Side chains at the interface of a minibinder and a TfoX N-terminal domain

The target is a TfoX N-terminal domain-containing protein from Actinomycetes, and the binder is a 65-residue helical miniprotein.

Target sequence: MRRVSTSRSTVDHLLEQLEPLPVRVRAMFGEYGLYCDERFVGVVCDDVLHLKPTAATEGLAEGSPYPGAKPHRIVGADAVEDPALLQRLVAGTAEALPARRR

Starting binder: MDKEFIESMKAMVDEAETKKELEVLFKYYMSRYGLPGLSEEERKRIFKEGFEEARKEFEERIRNQ

This is the structural model for those sequences.
């Protein structure tokens, strides 16, 4: 398999499930970075959302989104299809991260 | 250098929390990103120049914290 990127439809679905949170994505070499409240909260790699490890996502399985990455919190399909849970995970991650404003 | 490349470099700077993480990100994505129509030498030069700009932006971010 030559493809290891994230489809736009995966990203669009995540954004729909996250309304009305202040989220956006930025393309990143075939994957996507996810921002909430202008904080970088995670990456979407291989069609799977990986959130930065914070207390807000304790209990989620851990994995690396790419070789050499520190463990991230993997957002499974059950959480993606539960908008209230997904929004709590994403907003909670943003709130737990240090301010990264420039 | 095209806009998608520049925007992707900026996202990498936003993602990295340490200089080591920036280097890991760059190495991973450099292996995956094609630049059609360029020689291997030109491709390597463009990636090297892009990484140097990303490193400078990252260092400025850290300095201003």
């Amino acid at each position: 398999m030559r493809r290891v990127s994230t489809s736009r439809s995966t990203v669009d679905h995540l954004l729909e499930q996250l309304e009305p949170l202040p989220v956006r994505v930025r393309a990143m070499f075939g994957e996507y970075g996810l921002y909430c409240d202008e904080r970088f909260v995670g990456v979407v790699c291989d069609d799977v959302l990986h959130l930065k490890p914070t207390a807000a996502t304790e209990g989620l399985a851990e994995g690396s989104p790419y070789p050499g990455a520190k463990p991230h919190r993997i957002v499974g399909a059950d959480a993606v299809e539960d908008p209230a849970l997904l929004q709590r995970l994403v907003a909670g991650t943003a709130e737990a991260l240090p301010a990264r404003r420039r | 250098m095209d806009k998608e490349f520049i925007e992707s470099m900026k996202a990498m700077v936003d993602e990295a929390e340490t200089k080591k993480e920036l280097e890991v990100l760059f190495k991973y994505y450099m292996s995956r990103y094609g630049l059609p129509g360029l020689s291997e030498e030109e491709r390597k030069r463009i990636f090297k120049e892009g990484f140097e700009e990303a490193r400078k932006e990252f260092e400025e971010r850290i300095r201003n914290q």

The site includes the target's strand residues R26, A27, M28, E31, Y35 and F40, along with loops bearing M1 to S5, F29, G30, D46, K52, Y66 to K70, R100 and R102. It mixes nonpolar surfaces with many positive charges. All structures and binding effects here are computed, not measured. Substitutions are in the binder, and each mutant is compared with the baseline, the best design so far.

Does binding survive E21A intact?

Result: No, predicted binding weakens sharply. The binder's E21, in helix 2, only grazes the target's K70, yet the alanine mutant has no reliable docked position. So faint a contact explains little, though removing a negative charge near a lysine may contribute.

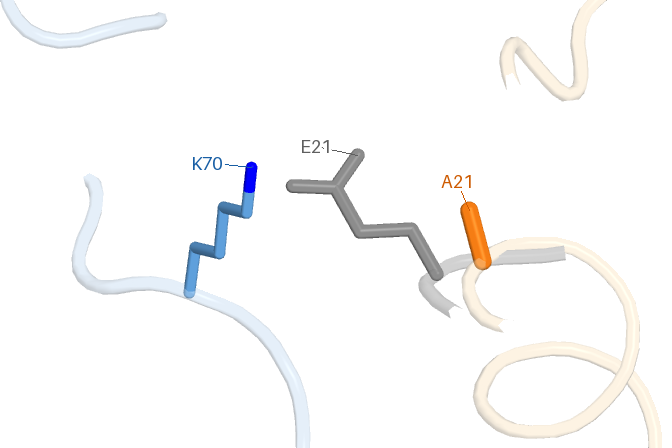
E21A beside the target's K70, with the old side chain gray, the new one orange and target residues blue. These views use one predicted model apiece and draw its polar contacts as dashes; some don't hold up in repeat predictions, and the text doesn't count them.

Is there any binding penalty from F5W, E15K and Y33H together?

Result: Yes, a large predicted penalty, and the mutant cannot be placed with confidence. In the baseline, the binder's F5 (helix 1) and Y33 (a loop) rest on the target's F29. The binder's E15 (helix 1) lies against the target's F40, V43 and Y66 and hydrogen-bonds to Y66 and, through backbone, K52. A lysine there might repel K52, but no substitution is isolated.

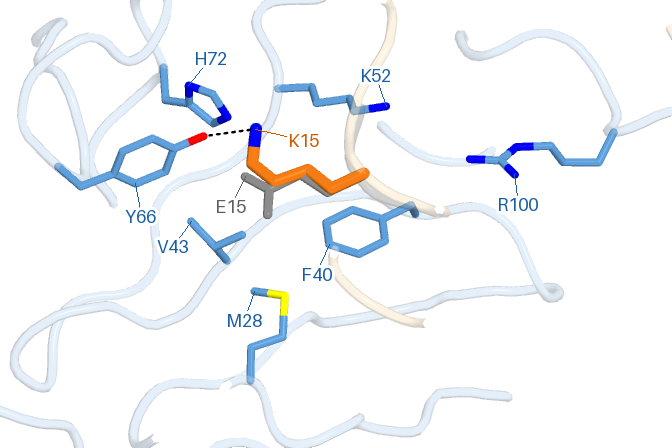
E15K with the target's F40, V43, K52 and Y66.

Is this binder improved by E7R, E15H and V24A?

Result: It appears not; predicted binding worsens. In helix 1, E7R trades a salt bridge to the target's R26 for a like charge that merely brushes its A27. The binder's H15 keeps the glutamate's contacts, while in helix 2 the smaller A24 reaches the target's G68 but no longer Y66. Salt bridges from binder D14 to target R26 and binder R32 to target E31 also vanish. Poorer charge pairing is one plausible cause.

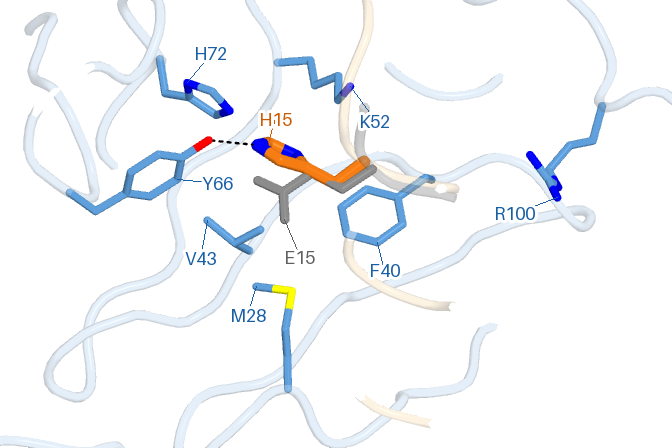
E15H with the target's F40, V43, K52 and Y66.

Would D14P with E17Y likely compromise the binder's hold on the target?

Result: Yes, severely, by prediction, and no dependable complex emerges. The binder's D14, in helix 1, normally pairs with the target's R26, hydrogen-bonds to its Y35 and R100, and lies against Y35 and F40. The binder's loop residue E17 forms salt bridges with the target's K52 and K70. Both substitutions remove acids facing basic side chains.

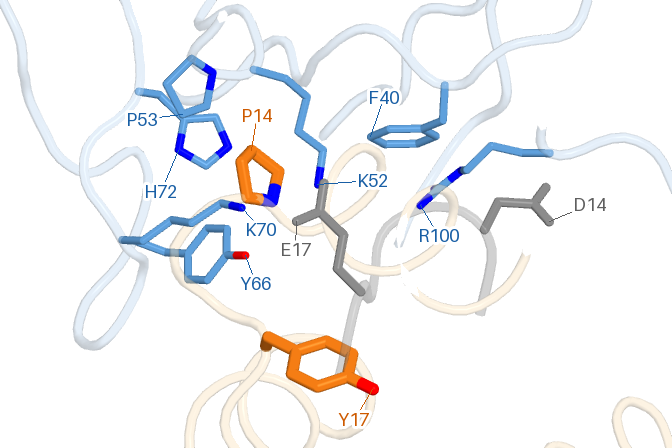
D14P and E17Y laid onto the earlier design's pose, with the target's F40, K52, K70 and R100.

Does D14P alone enhance binding?

Result: No, it greatly reduces predicted binding, again leaving the docking uncertain. Proline cannot replace the aspartate's bonds to the target's R26 and Y35, and it may also distort helix 1. This substitution suffices for a large loss, so the effect of E17Y remains unknown.

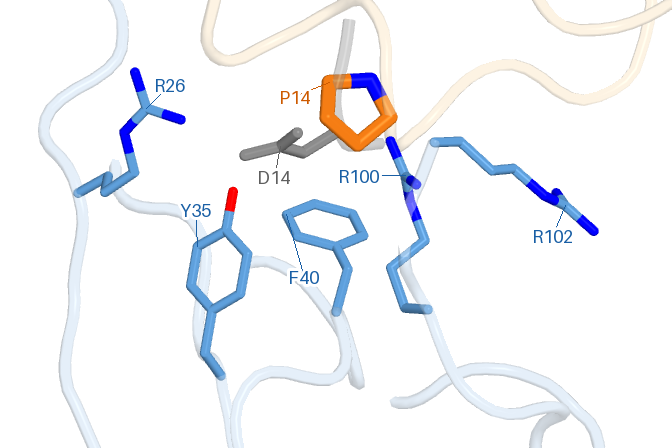
D14P with the target's R26, Y35, F40 and R100.

Does M12A damage binding to the target?

Result: It doesn't; predicted binding improves, and this mutant becomes the baseline. The binder's M12, in helix 1, touches the target's M28 and F29, whereas alanine touches only M28. Binder Y28 gains a hydrogen bond to target E31, although other contacts lapse, including binder V24 against target Y66. A smaller side chain may let the helices settle more comfortably around this nonpolar patch.

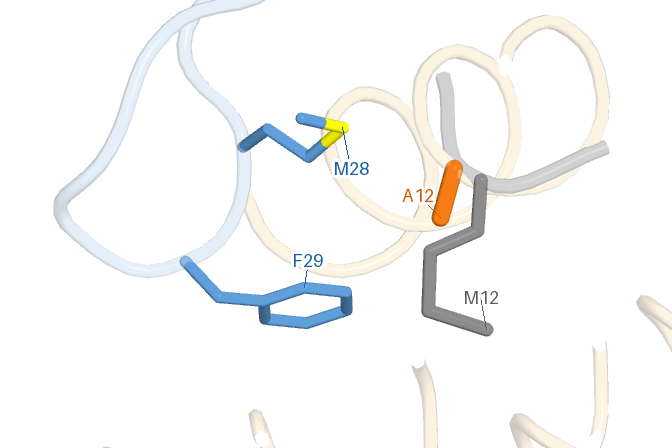
M12A with the target's M28 and F29.

Does binding survive G34P intact?

Result: No, it weakens in the prediction. The binder's G34, in the loop after helix 2, scarcely meets the target's R2, and proline makes fuller contact. However, binder S8 loses its hydrogen bond to the backbone of target A27, and target Y35 switches partners from binder D14 to E15. A stiffer loop may shift how the whole binder sits.

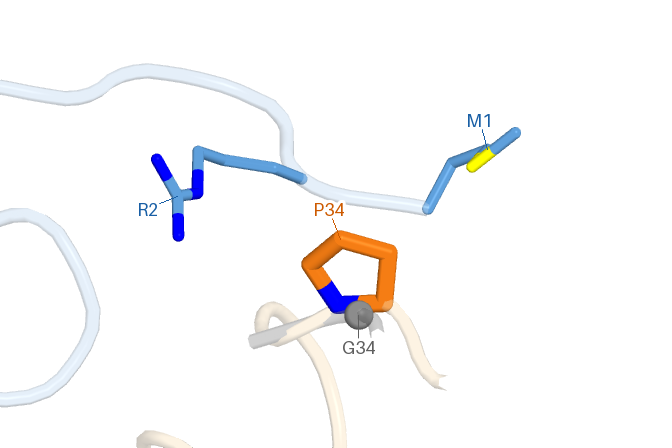
G34P with the target's M1 and R2.

Do F5I and Y29M together carry a binding penalty?

Result: Yes, a heavy one is predicted. The binder's I5 still rests on the target's F29. In helix 2, the binder's M29 keeps the tyrosine's contacts with the target's M28 and F29 but loses E31. New contacts, including a salt bridge from binder E15 to target K52, do not compensate. Two rigid aromatic rings are gone, and either could matter.

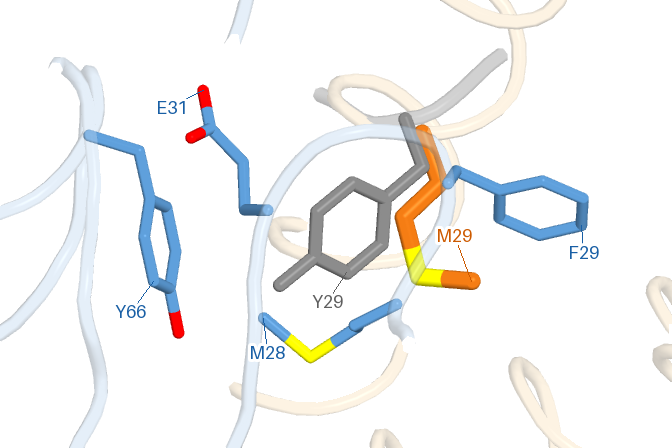
Y29M with the target's M28, F29, E31 and Y66.

Is this binder improved by M9V, K10I and L25A?

Result: It appears so; predicted binding strengthens, and all three pass into the baseline. In helix 1, V9 only skims the target's F29, as methionine does. The binder's K10 has no lasting partner, whereas I10 lies against the target's R26. In helix 2, A25 still reaches the target's Y66. Replacing a positive charge near an arginine with a nonpolar surface makes chemical sense, but the gain belongs to the set.

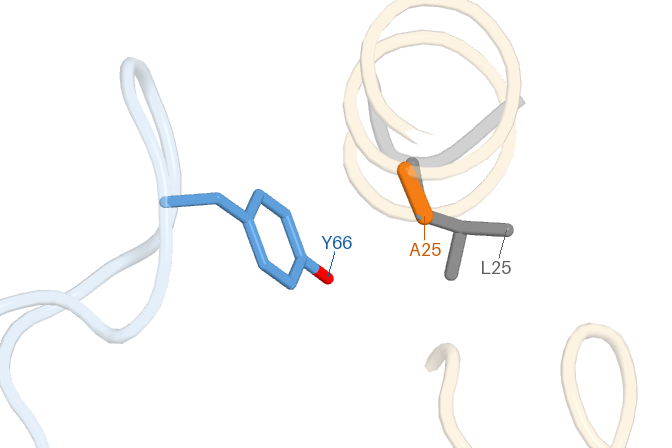
L25A with the target's Y66.

Would F5G with E15A likely compromise the binder's hold?

Result: Unlikely; the hold is predicted to tighten, and both join the baseline. Glycine gives up most of the contact with the target's F29. The binder's A15 keeps the target's F40 and the backbone hydrogen bond to its K52, but gives up V43 and Y66. Elsewhere, binder D2 gains a salt bridge to target R2 and binder D14 settles against target R100, while binder E7 parts from target R26. Less bulk may let helix 1 seat better, though the two effects cannot be separated.

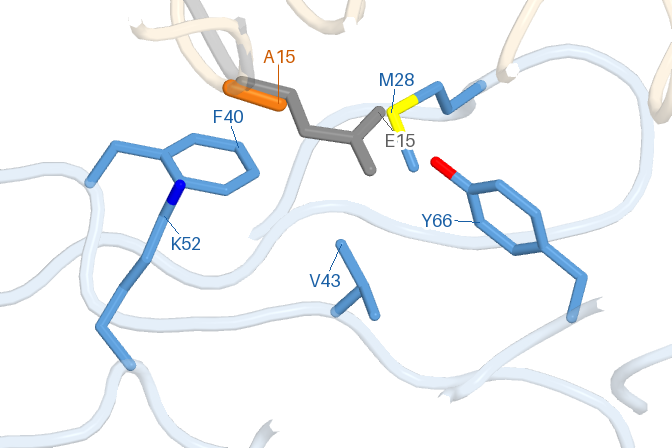
E15A with the target's F40, V43, K52 and Y66.

Does the mutant carrying I10K, F26L and Y33R enhance binding?

Result: No, modelled binding falls steeply. The binder's K10 keeps the target's R26 but loses R102, and in helix 2, L26 retains little of the phenylalanine's contact with the target's F29. In this baseline, binder Y33 hydrogen-bonds to target R2 and lies across R2, R3, F29 and G30; arginine there only grazes F29. The salt bridges from binder D2 and E4 to target R2 also break. Added positive charge and lost aromatic surface may both hurt.

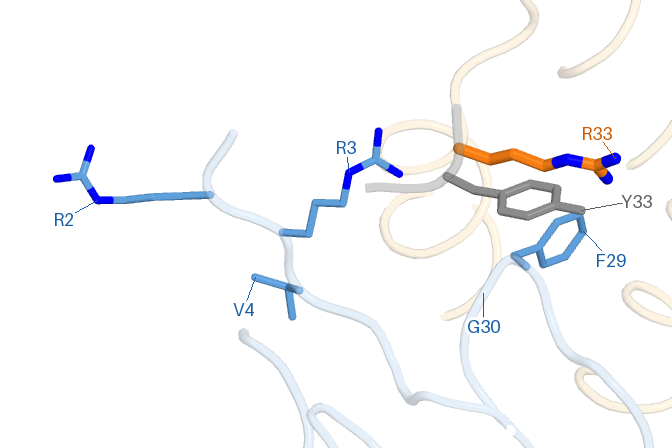
Y33R with the target's R2, R3, F29 and G30.

Do G5I, E17D and Y33L together damage binding?

Result: They do; predicted binding suffers badly. The binder's I5 makes only faint contact with the target's F29, and its D17 preserves the salt bridge to the target's K52. Leucine at 33 keeps target F29 but lacks tyrosine's hydroxyl and reach, losing R2, R3 and G30. Binder D2 and E4 again part from target R2. Y33L shows the clearest local loss, without being proven responsible.

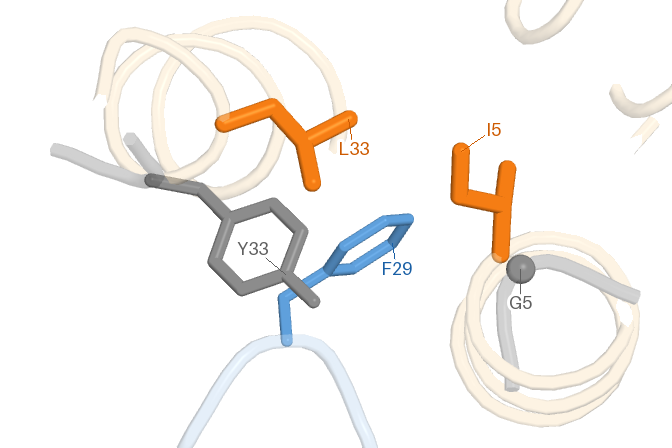
Y33L and G5I with the target's F29, the old binder laid onto the new pose.

Does binding survive Y29M alone?

Result: No, a large drop is predicted. Methionine keeps the target's M28 and F29 and even adds Y66, but binder D2 and E4 lose target R2, and binder D14 loses its bridge to target R26. The rigid ring may hold the binder in a position that a flexible chain cannot. This could also account for the loss with F5I and Y29M, although that baseline differs.

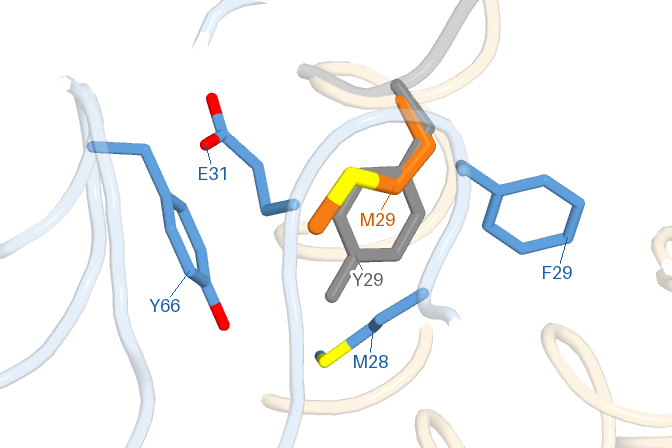
Y29M with the target's M28, F29, E31 and Y66.

Is there any binding penalty from R32K?

Result: Yes, a large one in the model. The binder's R32, in helix 2, hydrogen-bonds to the target's S5 and pairs with its D46. Lysine keeps D46 and adds the target's E31 but drops S5, while the binder's salt bridges to target R2 and R26 disappear. Charge is conserved, so arginine's length and broad hydrogen-bonding head probably matter.

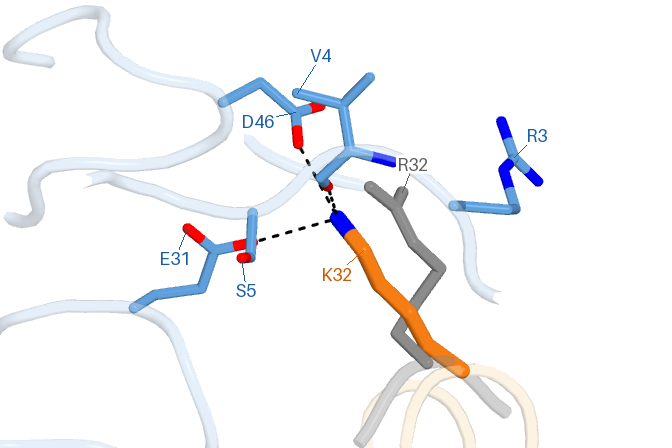
R32K with the target's S5, E31 and D46.

Is this binder improved by P36A?

Result: It appears not; predicted binding is much worse. The binder's loop residue P36 nestles against the target's M1 and R2, whereas alanine finds no consistent partner. Binder D2 and E4 lose target R2 as well. Proline may both supply a contact surface and shape the loop that holds the target's N-terminus.

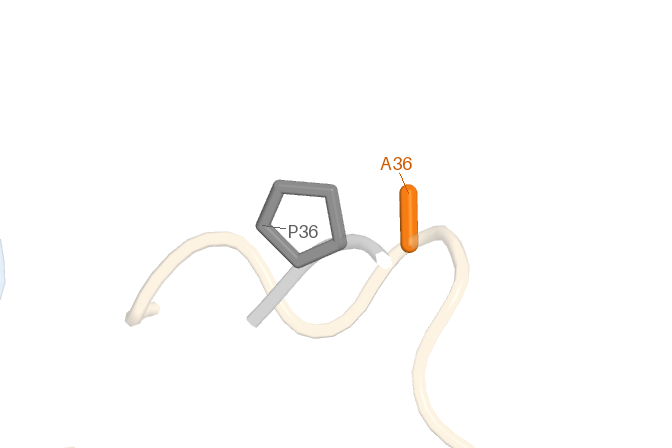
P36A, with the old binder laid onto the new pose and no target residue near enough to draw.

Would E7Y, S8I and A15R likely compromise the binder's hold?

Result: Yes, the predicted loss is severe, with no trustworthy docking. All three lie in helix 1. The binder's E7 only brushes the target's R26 and A27, but its S8 hydrogen-bonds to the backbone of target A27 and F29, which an isoleucine side chain cannot do. Arginine at 15 adds bulk and positive charge near the target's K52. Either is a plausible cause.

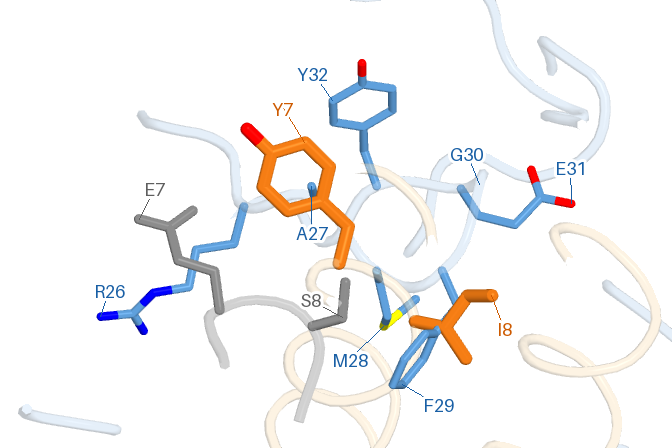
E7Y and S8I laid onto the earlier design's pose, with the target's R26, A27, M28 and F29.

Does G5I alone enhance binding?

Result: No, it reduces predicted binding. Isoleucine contacts the target's F29 more than glycine does, and binder E7 regains target R26. However, binder E4 leaves target A27, and binder D14 loses its bridge to target R26 and its packing against R100. The bulk may displace helix 1. The loss is smaller than with E17D and Y33L included, suggesting that at least one of those adds harm.

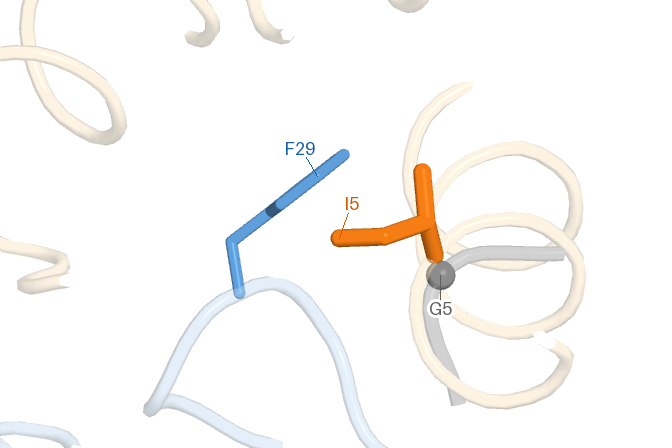
G5I with the target's F29.

The best design carries F5G, M9V, K10I, M12A, E15A and L25A. Its interface is modelled with confidence, and its predicted binding is far better than that of the starting binder.

Final binder: MDKEGIESVIAAVDAAETKKELEVAFKYYMSRYGLPGLSEEERKRIFKEGFEEARKEFEERIRNQ

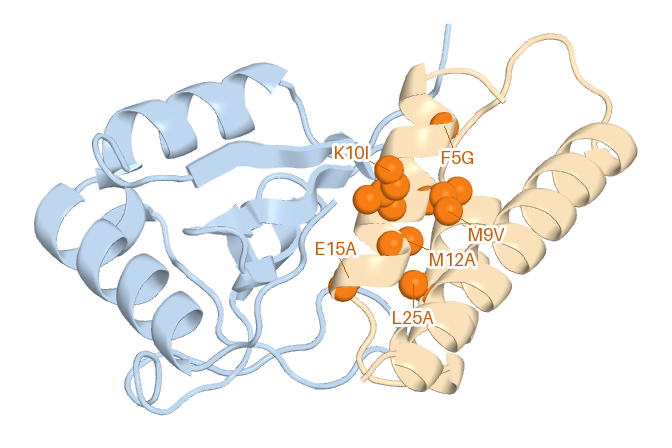
The final complex, with the target pale blue, the binder pale orange and side chains that differ from the start as orange spheres.

For this target, the predictions favor a compact helix 1 against the target's strand. The binder's S8 bonds to the backbone of target A27 and F29, and its D14 engages target R26, Y35 and R100. Alanine at binder position 12 helps on its own, and glycine is preferred to isoleucine at 5. Alanines at 15 and 25, V9 and I10 are supported only in combination.

The predictions also favor keeping the binder's Y29 against target M28 and F29, its R32 between target S5 and D46, and its P36 and, less certainly, Y33 against the target's N-terminus. Acidic binder residues suit the surrounding positive charges: D2 and E4 meet target R2, E17 meets target K52, and E21 meets target K70. The changes to avoid are proline at binder position 14 or 34, methionine at 29, lysine at 32, alanine at 21 or 36, and probably new positive charges facing the target's arginines and lysines.